# A nanobody against a four-helix bundle protein

Our target is a four-helix bundle protein from a Deltaproteobacteria bacterium: MGLRVMDEIVSLAVDISRVVCETRAHNGELASQLQRAWCQMATNTGEAQLRRGAKGNNRFDDALGEAKETYAALRYAAACQYADIDAELLRRVDGVAAVLYCLARRPQRG

Our starting binder is a nanobody: QVQLVETGGGLVQPGGSLRLSCTASGFTITPYYYTWYRQAPGKQRELVAVITTGGGATNYTDSVRGRFTISRDNTKNMVYLQMNSLKPEDTAVYYCNVDDYDSWGQGTQVTVSS

In silico complex, binder last:
């Protein structure tokens, strides 16, 4: 489960990078926000997979927050037509958030 | 004040099905997530399923994947859990939640036994 979410995040990298570049031509602040949120989502997920128990869960929860920011920024860019963002890209990012939600709430051993 | 009301529980035989419903009220904005949790006697409450309110993406704990389906109706603030192929280990009180709100409804008892 956790390893597969990182694979999906990496597979999205090309599309997210393209959207950041397209968005920057119209709104540099939104492009920077999207880039930072996406990068932080990826790094927090990578760190979380190296940890166990509550520390791992907390880091997945941080990654979830960044996934929500990424999703919101993508919706904003799509609504303003800053970038070519189809429903499949939105669905895949939303799917990453659903996986991170479950990972952040795994039962603690005790 | 968020209020959560779960219904649809009952006694079923192994292999049977149940459909749980949850009404959620008292929030001023659409929550980001609807969830189902469960708590078996002597165990901690555990996440069962999540659905996002935006794109409708779902995920499940491994023990129910392929057997349970979470769905929602954003216009009515309702969330559902279709439970198929029920097993004795699914016996628990089931609770819904929204955005991990810090209080819980009464839950609905699901009992799977011969």
């Amino acid at each position: 489960m956790g390893l597969r979410v990182m694979d999906e995040i990496v597979s999205l990298a090309v599309d997210i990078s393209r959207v950041v570049c397209e968005t920057r031509a119209h709104n540099g602040e939104l492009a920077s926000q999207l880039q930072r949120a996406w990068c932080q989502m990826a790094t927090n997920t990578g760190e979380a997979q190296l940890r166990r128990g509550a520390k791992g869960n907390n880091r997945f929860d941080d990654a979830l927050g960044e996934a929500k920011e990424t999703y919101a920024a993508l919706r904003y860019a799509a609504a303003c037509q800053y970038a070519d963002i189809d429903a499949e890209l939105l669905r895949r990012v939303d799917g990453v958030a659903a996986v991170l939600y479950c990972l952040a709430r795994r039962p603690q051993r005790g | 004040q968020v209020q959560l009301v779960e219904t649809g529980g009952g006694l079923v035989q192994p292999g049977g099905s149940l459909r749980l419903s949850c009404t959620a009220s008292g929030f001023t904005i659409t929550p980001y997530y609807y969830t189902w949790y469960r708590q078996a006697p002597g165990k901690q409450r555990e996440l069962v399923a999540v659905i996002t309110t935006g794109g409708g993406a779902t995920n499940y704990t491994d023990s129910v994947r392929g057997r349970f389906t979470i769905s929602r109706d954003n216009t009515k603030n309702m969330v559902y859990l279709q439970m198929n192929s029920l097993k004795p280990e699914d016996t628990a009180v089931y609770y819904c939640n929204v955005d991990d709100y810090d209080s819980w409804g009464q839950g609905t008892q699901v009992t799977v036994s011969s």

Every structure and binding outcome here is a computed prediction, not a measurement. Residues are numbered sequentially along each chain, without an antibody numbering scheme.

The site is largely helical. The binder's CDR2 loop hydrogen-bonds to target D94 through T52 and the backbones of G55, G56 and A57, while V50 and N59 rest on target A98. Binder Y33, T35, L47 and D100 gather around target Y101, and D100 also forms a salt bridge with target R105.

At each step we compare a variant with the best design so far, the parent sequence.

## 1. G56N

Introducing G56N into the binder leaves its predicted affinity about the same. The glycine's backbone hydrogen bond to target D94 goes, and asparagine only grazes that residue, so this bond seems dispensable. We keep G56.

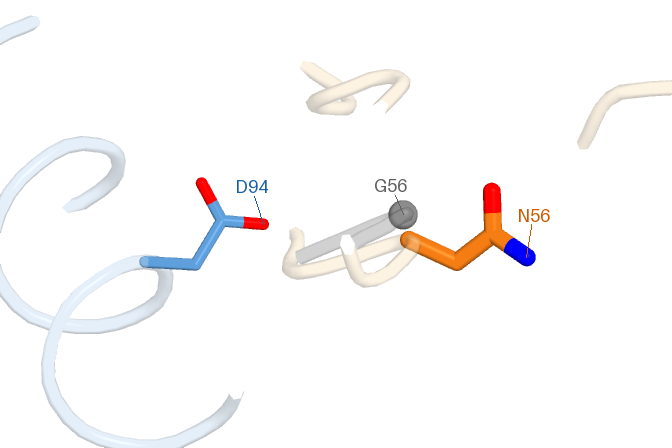
G56N beside target D94, with the old residue in gray, the new one in orange and the target in blue. Here and below, any dashes link polar atoms that lie close in one sampled model; the description keeps to bonds found in a majority of the models.

## 2. G55F, A57Y, T58A and Y101T

Taken together, G55F, A57Y, T58A and Y101T appear to strongly disfavor binding in the model. In the parent sequence, G55 and A57 sit against target D94, while T58 and the binder's own Y101 make little or no contact. The variant has no reliable pose. Two new rings may crowd CDR2, but we cannot single out either. All four replacements are dropped.

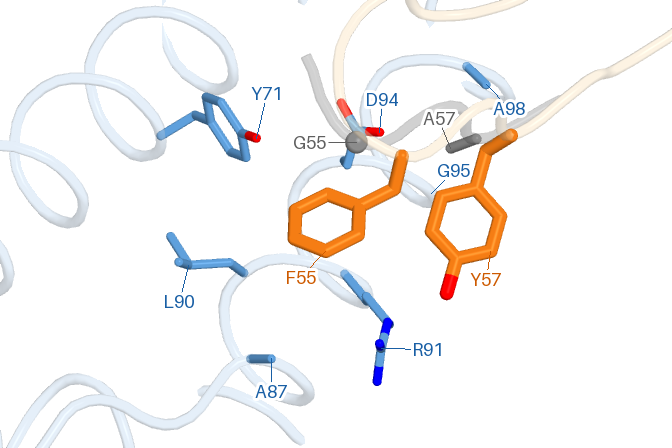
G55F and A57Y near target L90, R91, D94 and G95.

## 3. G55F

Relative to the parent sequence, G55F is predicted to favor complex formation. Glycine offers only a backbone hydrogen bond to target D94. Phenylalanine keeps that bond and lays its ring against target A87, L90, R91 and D94, although binder G56 loses its own bond. Burying nonpolar surface is the likely benefit, and the loss in step 2 evidently involves the other replacements. We carry F55 forward.

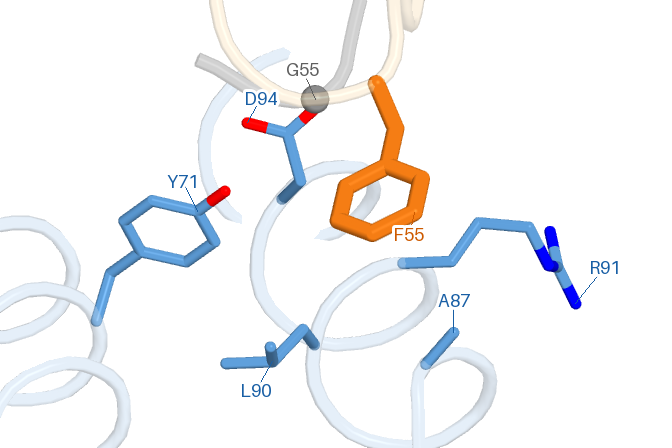
G55F with target A87, L90, R91 and D94.

## 4. F55D and T58V

When you put F55D and T58V into the binder, predicted affinity falls sharply. No dependable pose emerges. T58 only brushes target A98, so suspicion falls on position 55, where we lose the ring and put a negative charge beside target D94. The parent sequence stays.

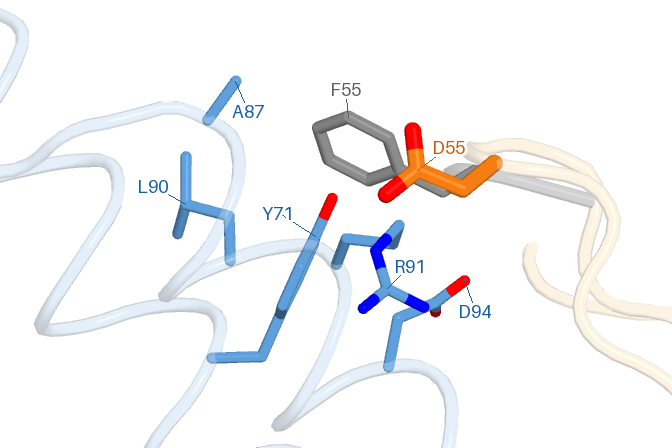
F55D laid onto the parent's pose, near target L90, R91 and D94.

## 5. F55L and A57I

The change is F55L with A57I, and the predicted hold on the target is much looser. The model cannot place this variant with confidence. Leucine may cover the patch around target L90 less well than a flat ring, or branched isoleucine may not fit where alanine meets target D94. We keep neither.

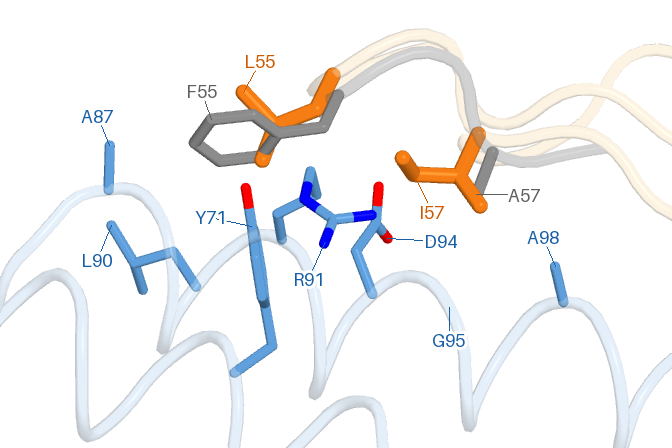
F55L and A57I near target L90, R91, D94 and G95.

## 6. Y32M, V50L, A57Y and N59P

For Y32M, V50L, A57Y and N59P, predicted binding is much lower. All four original residues touch the target: Y32 at K68, V50 at A98 and Y101, A57 at D94, and N59 at A98, V99 and C102. With no trustworthy pose, we can only suggest that the bulkier side chains collide or that proline distorts the strand. The set is discarded.

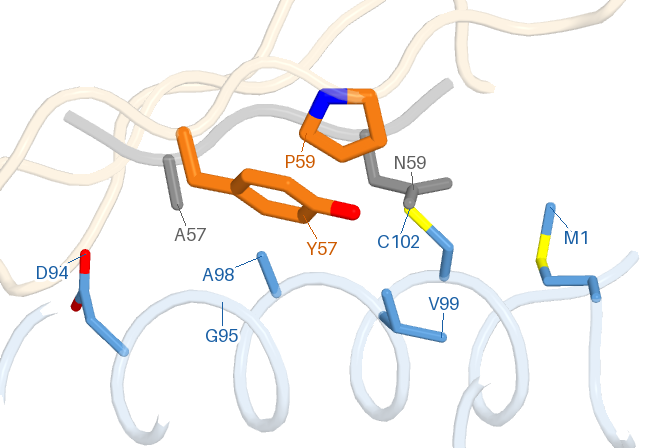
A57Y and N59P near target D94, A98, V99 and C102.

## 7. Y33W, T35I, F55D and N59V

Introducing Y33W, T35I, F55D and N59V greatly decreases predicted affinity. The binding position becomes uncertain. Aspartate again replaces the useful ring at 55, but the other replacements also alter residues resting on target Y101 and A98, so the cause may be shared. We stay with the parent sequence.

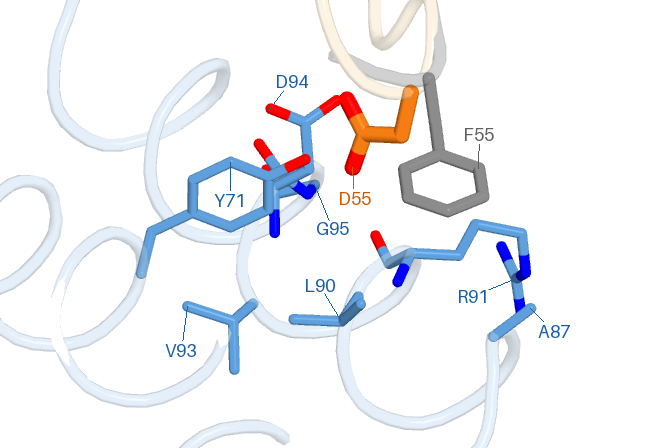
F55D overlaid on the parent's pose, with target L90, R91 and D94.

## 8. Y33E and V50Y

As a pair, Y33E and V50Y appear to heavily disfavor modelled binding. In the parent sequence, Y33 lies against target L64, K68 and Y101, and V50 fits against target A98 and Y101. No clear pose survives. Plausibly, glutamate gives up aromatic packing while tyrosine overfills the valine's space. Both are dropped.

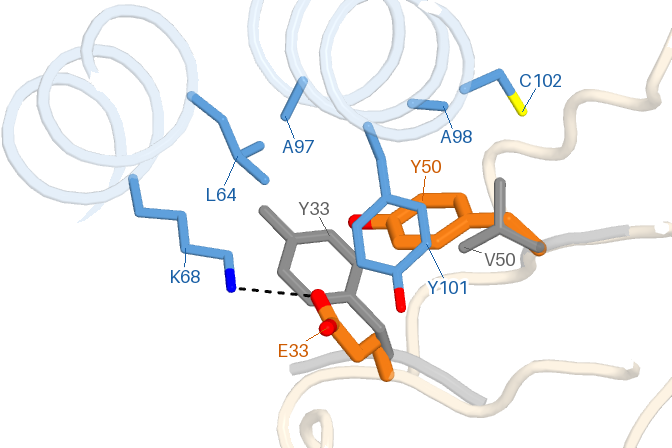
Y33E and V50Y near target L64, K68, A98 and Y101.

## 9. V50I, T52H, G56A and D100S

Relative to the parent sequence, V50I, T52H, G56A and D100S are predicted to strongly disfavor complex formation. We lose the T52 hydroxyl that bonds to target D94, and the D100 carboxylate that engages target Y101 and R105. Either could matter, but the variant has no convincing pose to inspect. We keep none of them.

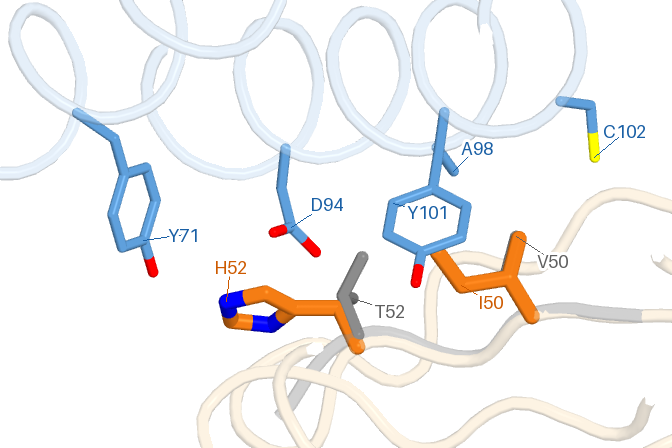
V50I and T52H laid onto the parent's pose, near target D94, A98 and Y101.

## 10. T30G, G54T, A57S and T58A

When you put T30G, G54T, A57S and T58A into the binder, predicted affinity rises. T54 now packs against target Y71 and hydrogen-bonds to target D94, both of which glycine hardly reaches. S57 adds another bond to D94. Positions 30 and 58 remain peripheral, and binder Y32 loses contact with target K68.

Small hydroxyl groups suit a carboxylate, which probably explains the gain, though no replacement is isolated. All four enter the parent sequence.

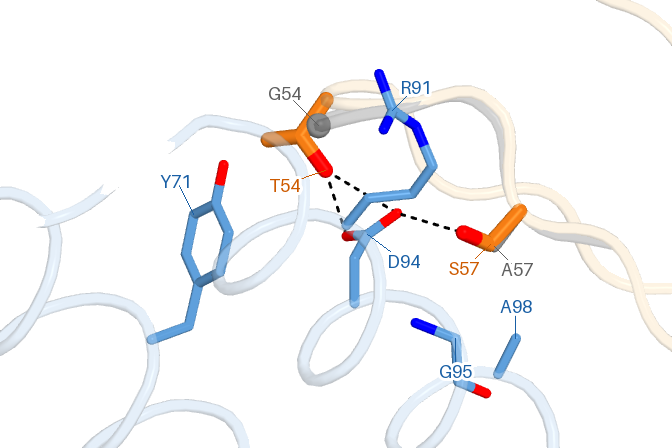
A57S and G54T with target Y71 and D94.

## 11. I29G

The change is I29G, and the predicted hold is neither tighter nor looser. This CDR1 position makes no steady target contact with either residue, which fits the outcome. We keep I29.

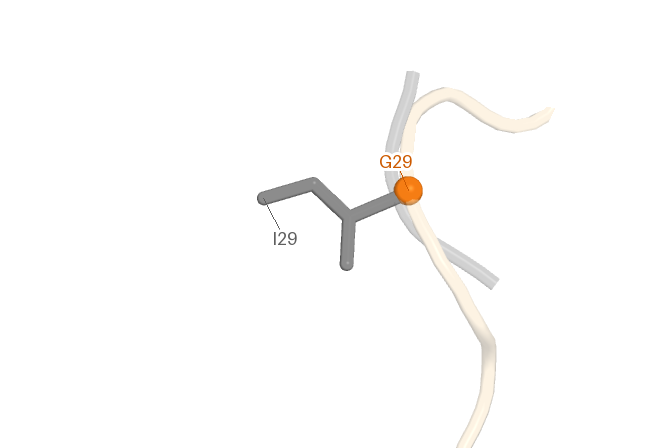
I29G, with no target residue close enough to draw.

## 12. I29G, Y34R, T53N and S57N

For I29G, Y34R, T53N and S57N, predicted binding is higher. Only position 57 steadily touches the target. Like serine, asparagine hydrogen-bonds to target D94, but its longer side chain also brings a bond to the backbone of target R91 and packing against G95.

That reach is the likeliest explanation. I29G alone is neutral, but indirect effects from this set remain possible. We adopt all four.

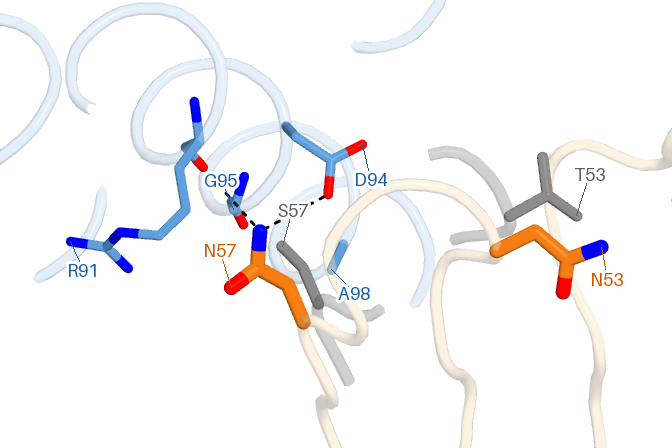
S57N and T53N, with target R91, D94 and G95.

## 13. R34N, T54S, N57S and Y101D

Introducing R34N, T54S, N57S and Y101D decreases predicted affinity. Returning to serine at 57 gives up the contacts with target R91 and G95. S54 still bonds to target D94 and gains packing on Y71, and binder F55 regains a backbone bond to D94 that had lapsed. Binder positions 34 and 101 stay out of contact.

The result supports asparagine at 57 without proving its role. The parent sequence stands.

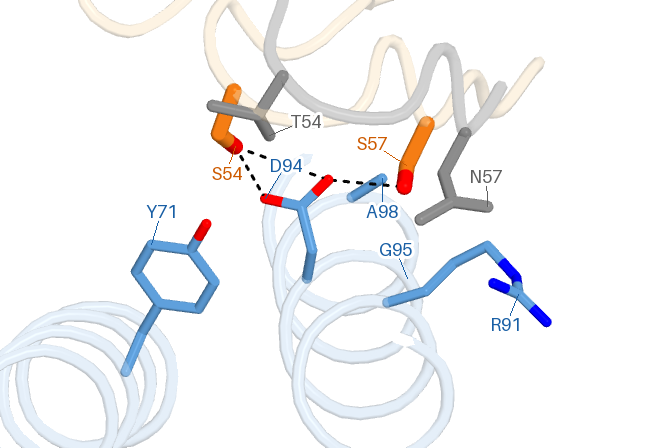
N57S and T54S near target Y71, R91, D94 and G95.

## 14. Y33K, T52E, N57E and N59S

Taken as a group, Y33K, T52E, N57E and N59S appear to strongly disfavor binding in the model. We get no reliable pose. Two hydrogen-bond partners of target D94 become negative charges, and lysine replaces a ring beside target K68, so repulsion is a reasonable guess. All are dropped.

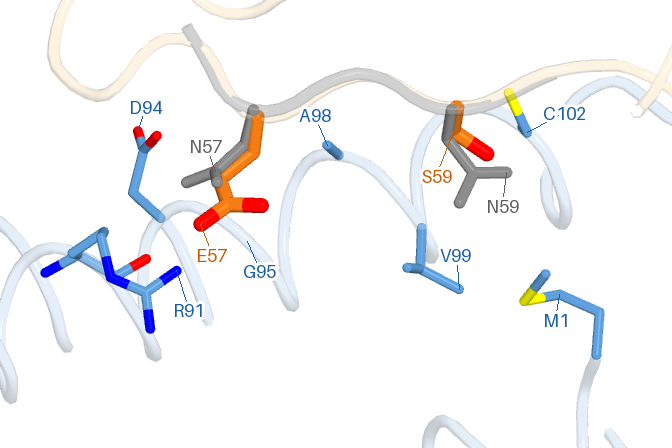
N57E and N59S overlaid on the parent's pose, near target D94, A98 and C102.

## 15. Y33W and F55R

Relative to the parent sequence, Y33W and F55R are predicted to heavily disfavor complex formation. The pose is again unresolved. Tryptophan may be too large beside target K68 and Y101. Arginine could in principle pair with target D94, but it sits near R91 and replaces a ring that by now also touches target Y71. We keep neither.

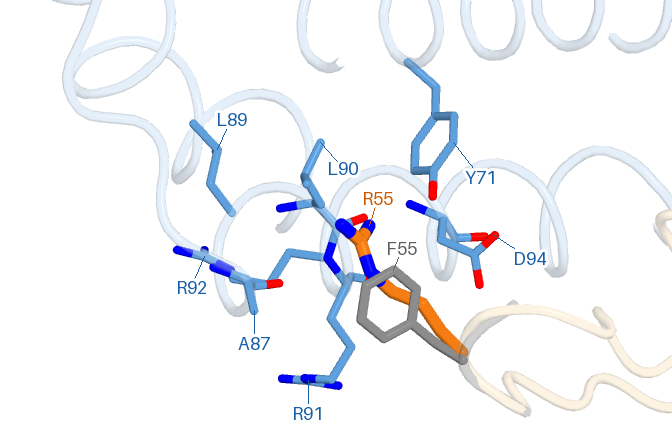
F55R laid onto the parent's pose, near target Y71, L90, R91 and D94.

## 16. T35D, T52P, F55K and N59D

When you put T35D, T52P, F55K and N59D into the binder, predicted affinity falls steeply. Charges replace residues that pack against target Y101, L90 and A98, and proline removes the T52 hydroxyl that bonds to target D94. Without a credible pose, we cannot apportion the loss. The parent sequence stays.

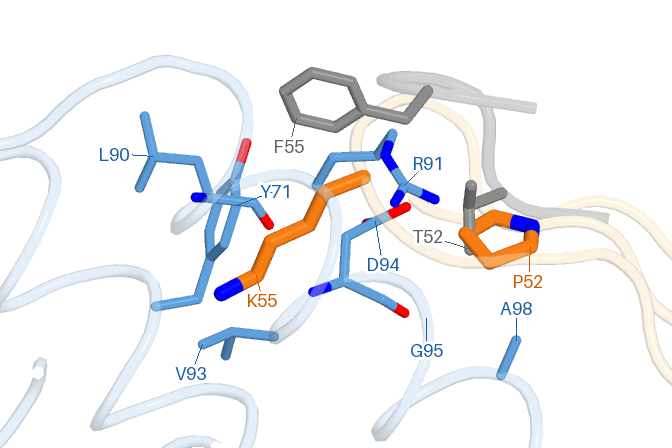
F55K and T52P overlaid on the parent's pose, near target Y71, L90 and D94.

## 17. Y32F and Y33F

The change is Y32F with Y33F, and the predicted hold is tighter. Y32 has no steady contact in the parent sequence, whereas F32 meets target K68, Y71 and A97. Position 33 keeps target Y101 and trades K68 for L64 and A97. Binder Y37 gains a hydrogen bond to target Y101, while T54 loses its bond to D94.

Removing the hydroxyls may let the rings settle onto nonpolar surface, though we cannot separate their contributions. We keep both.

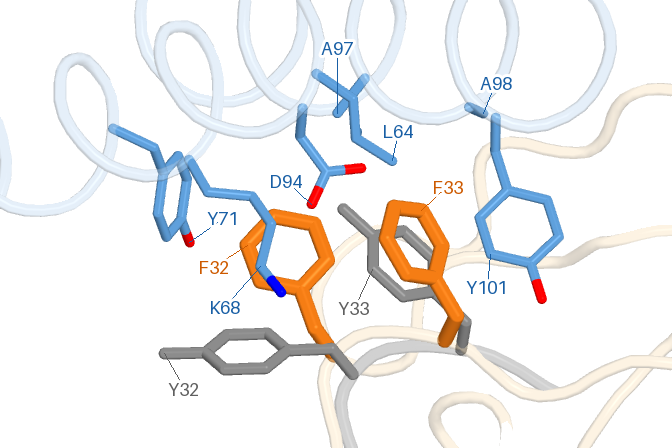
Y33F and Y32F with target L64, K68, Y71, A97 and Y101.

## What this target wants

Step 17 gives our best design, predicted to bind far better than the start: QVQLVETGGGLVQPGGSLRLSCTASGFTGGPFFRTWYRQAPGKQRELVAVITNTFGNANYTDSVRGRFTISRDNTKNMVYLQMNSLKPEDTAVYYCNVDDYDSWGQGTQVTVSS

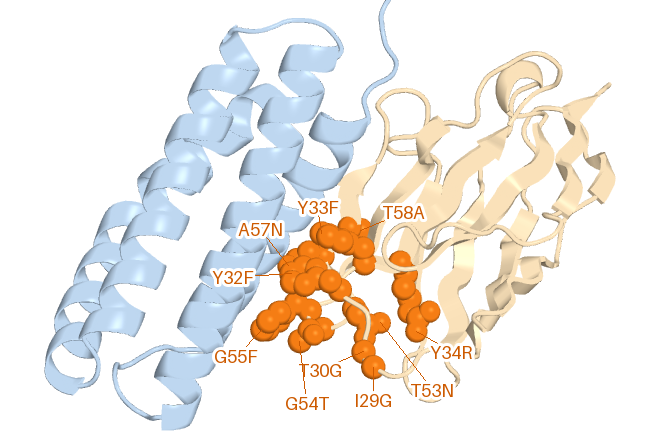
The final complex, with the target in pale blue, the binder in pale orange and side chains that differ from the start as orange spheres.

The predictions favor phenylalanine at binder position 55, covering target Y71, L90 and R91. This is our only gain from a single replacement. They also favor the phenylalanine pair at 32 and 33, on the surface around target A97.

Around target D94, they favor compact, neutral hydrogen-bond donors: threonine at 52 and asparagine at 57. Around target A98 and Y101, the best design retains T35, Y37, L47, V50 and N59, with the acidic D100 paired to target R105.

What should you avoid? The predictions go against variants with acids beside target D94, charged residues at 33 or 55, tryptophan at 33, larger side chains at 50, bulky hydrophobic ones at 57, or replacements at 52 and 59. Each of these comes with other changes, so treat them as cautions rather than isolated effects.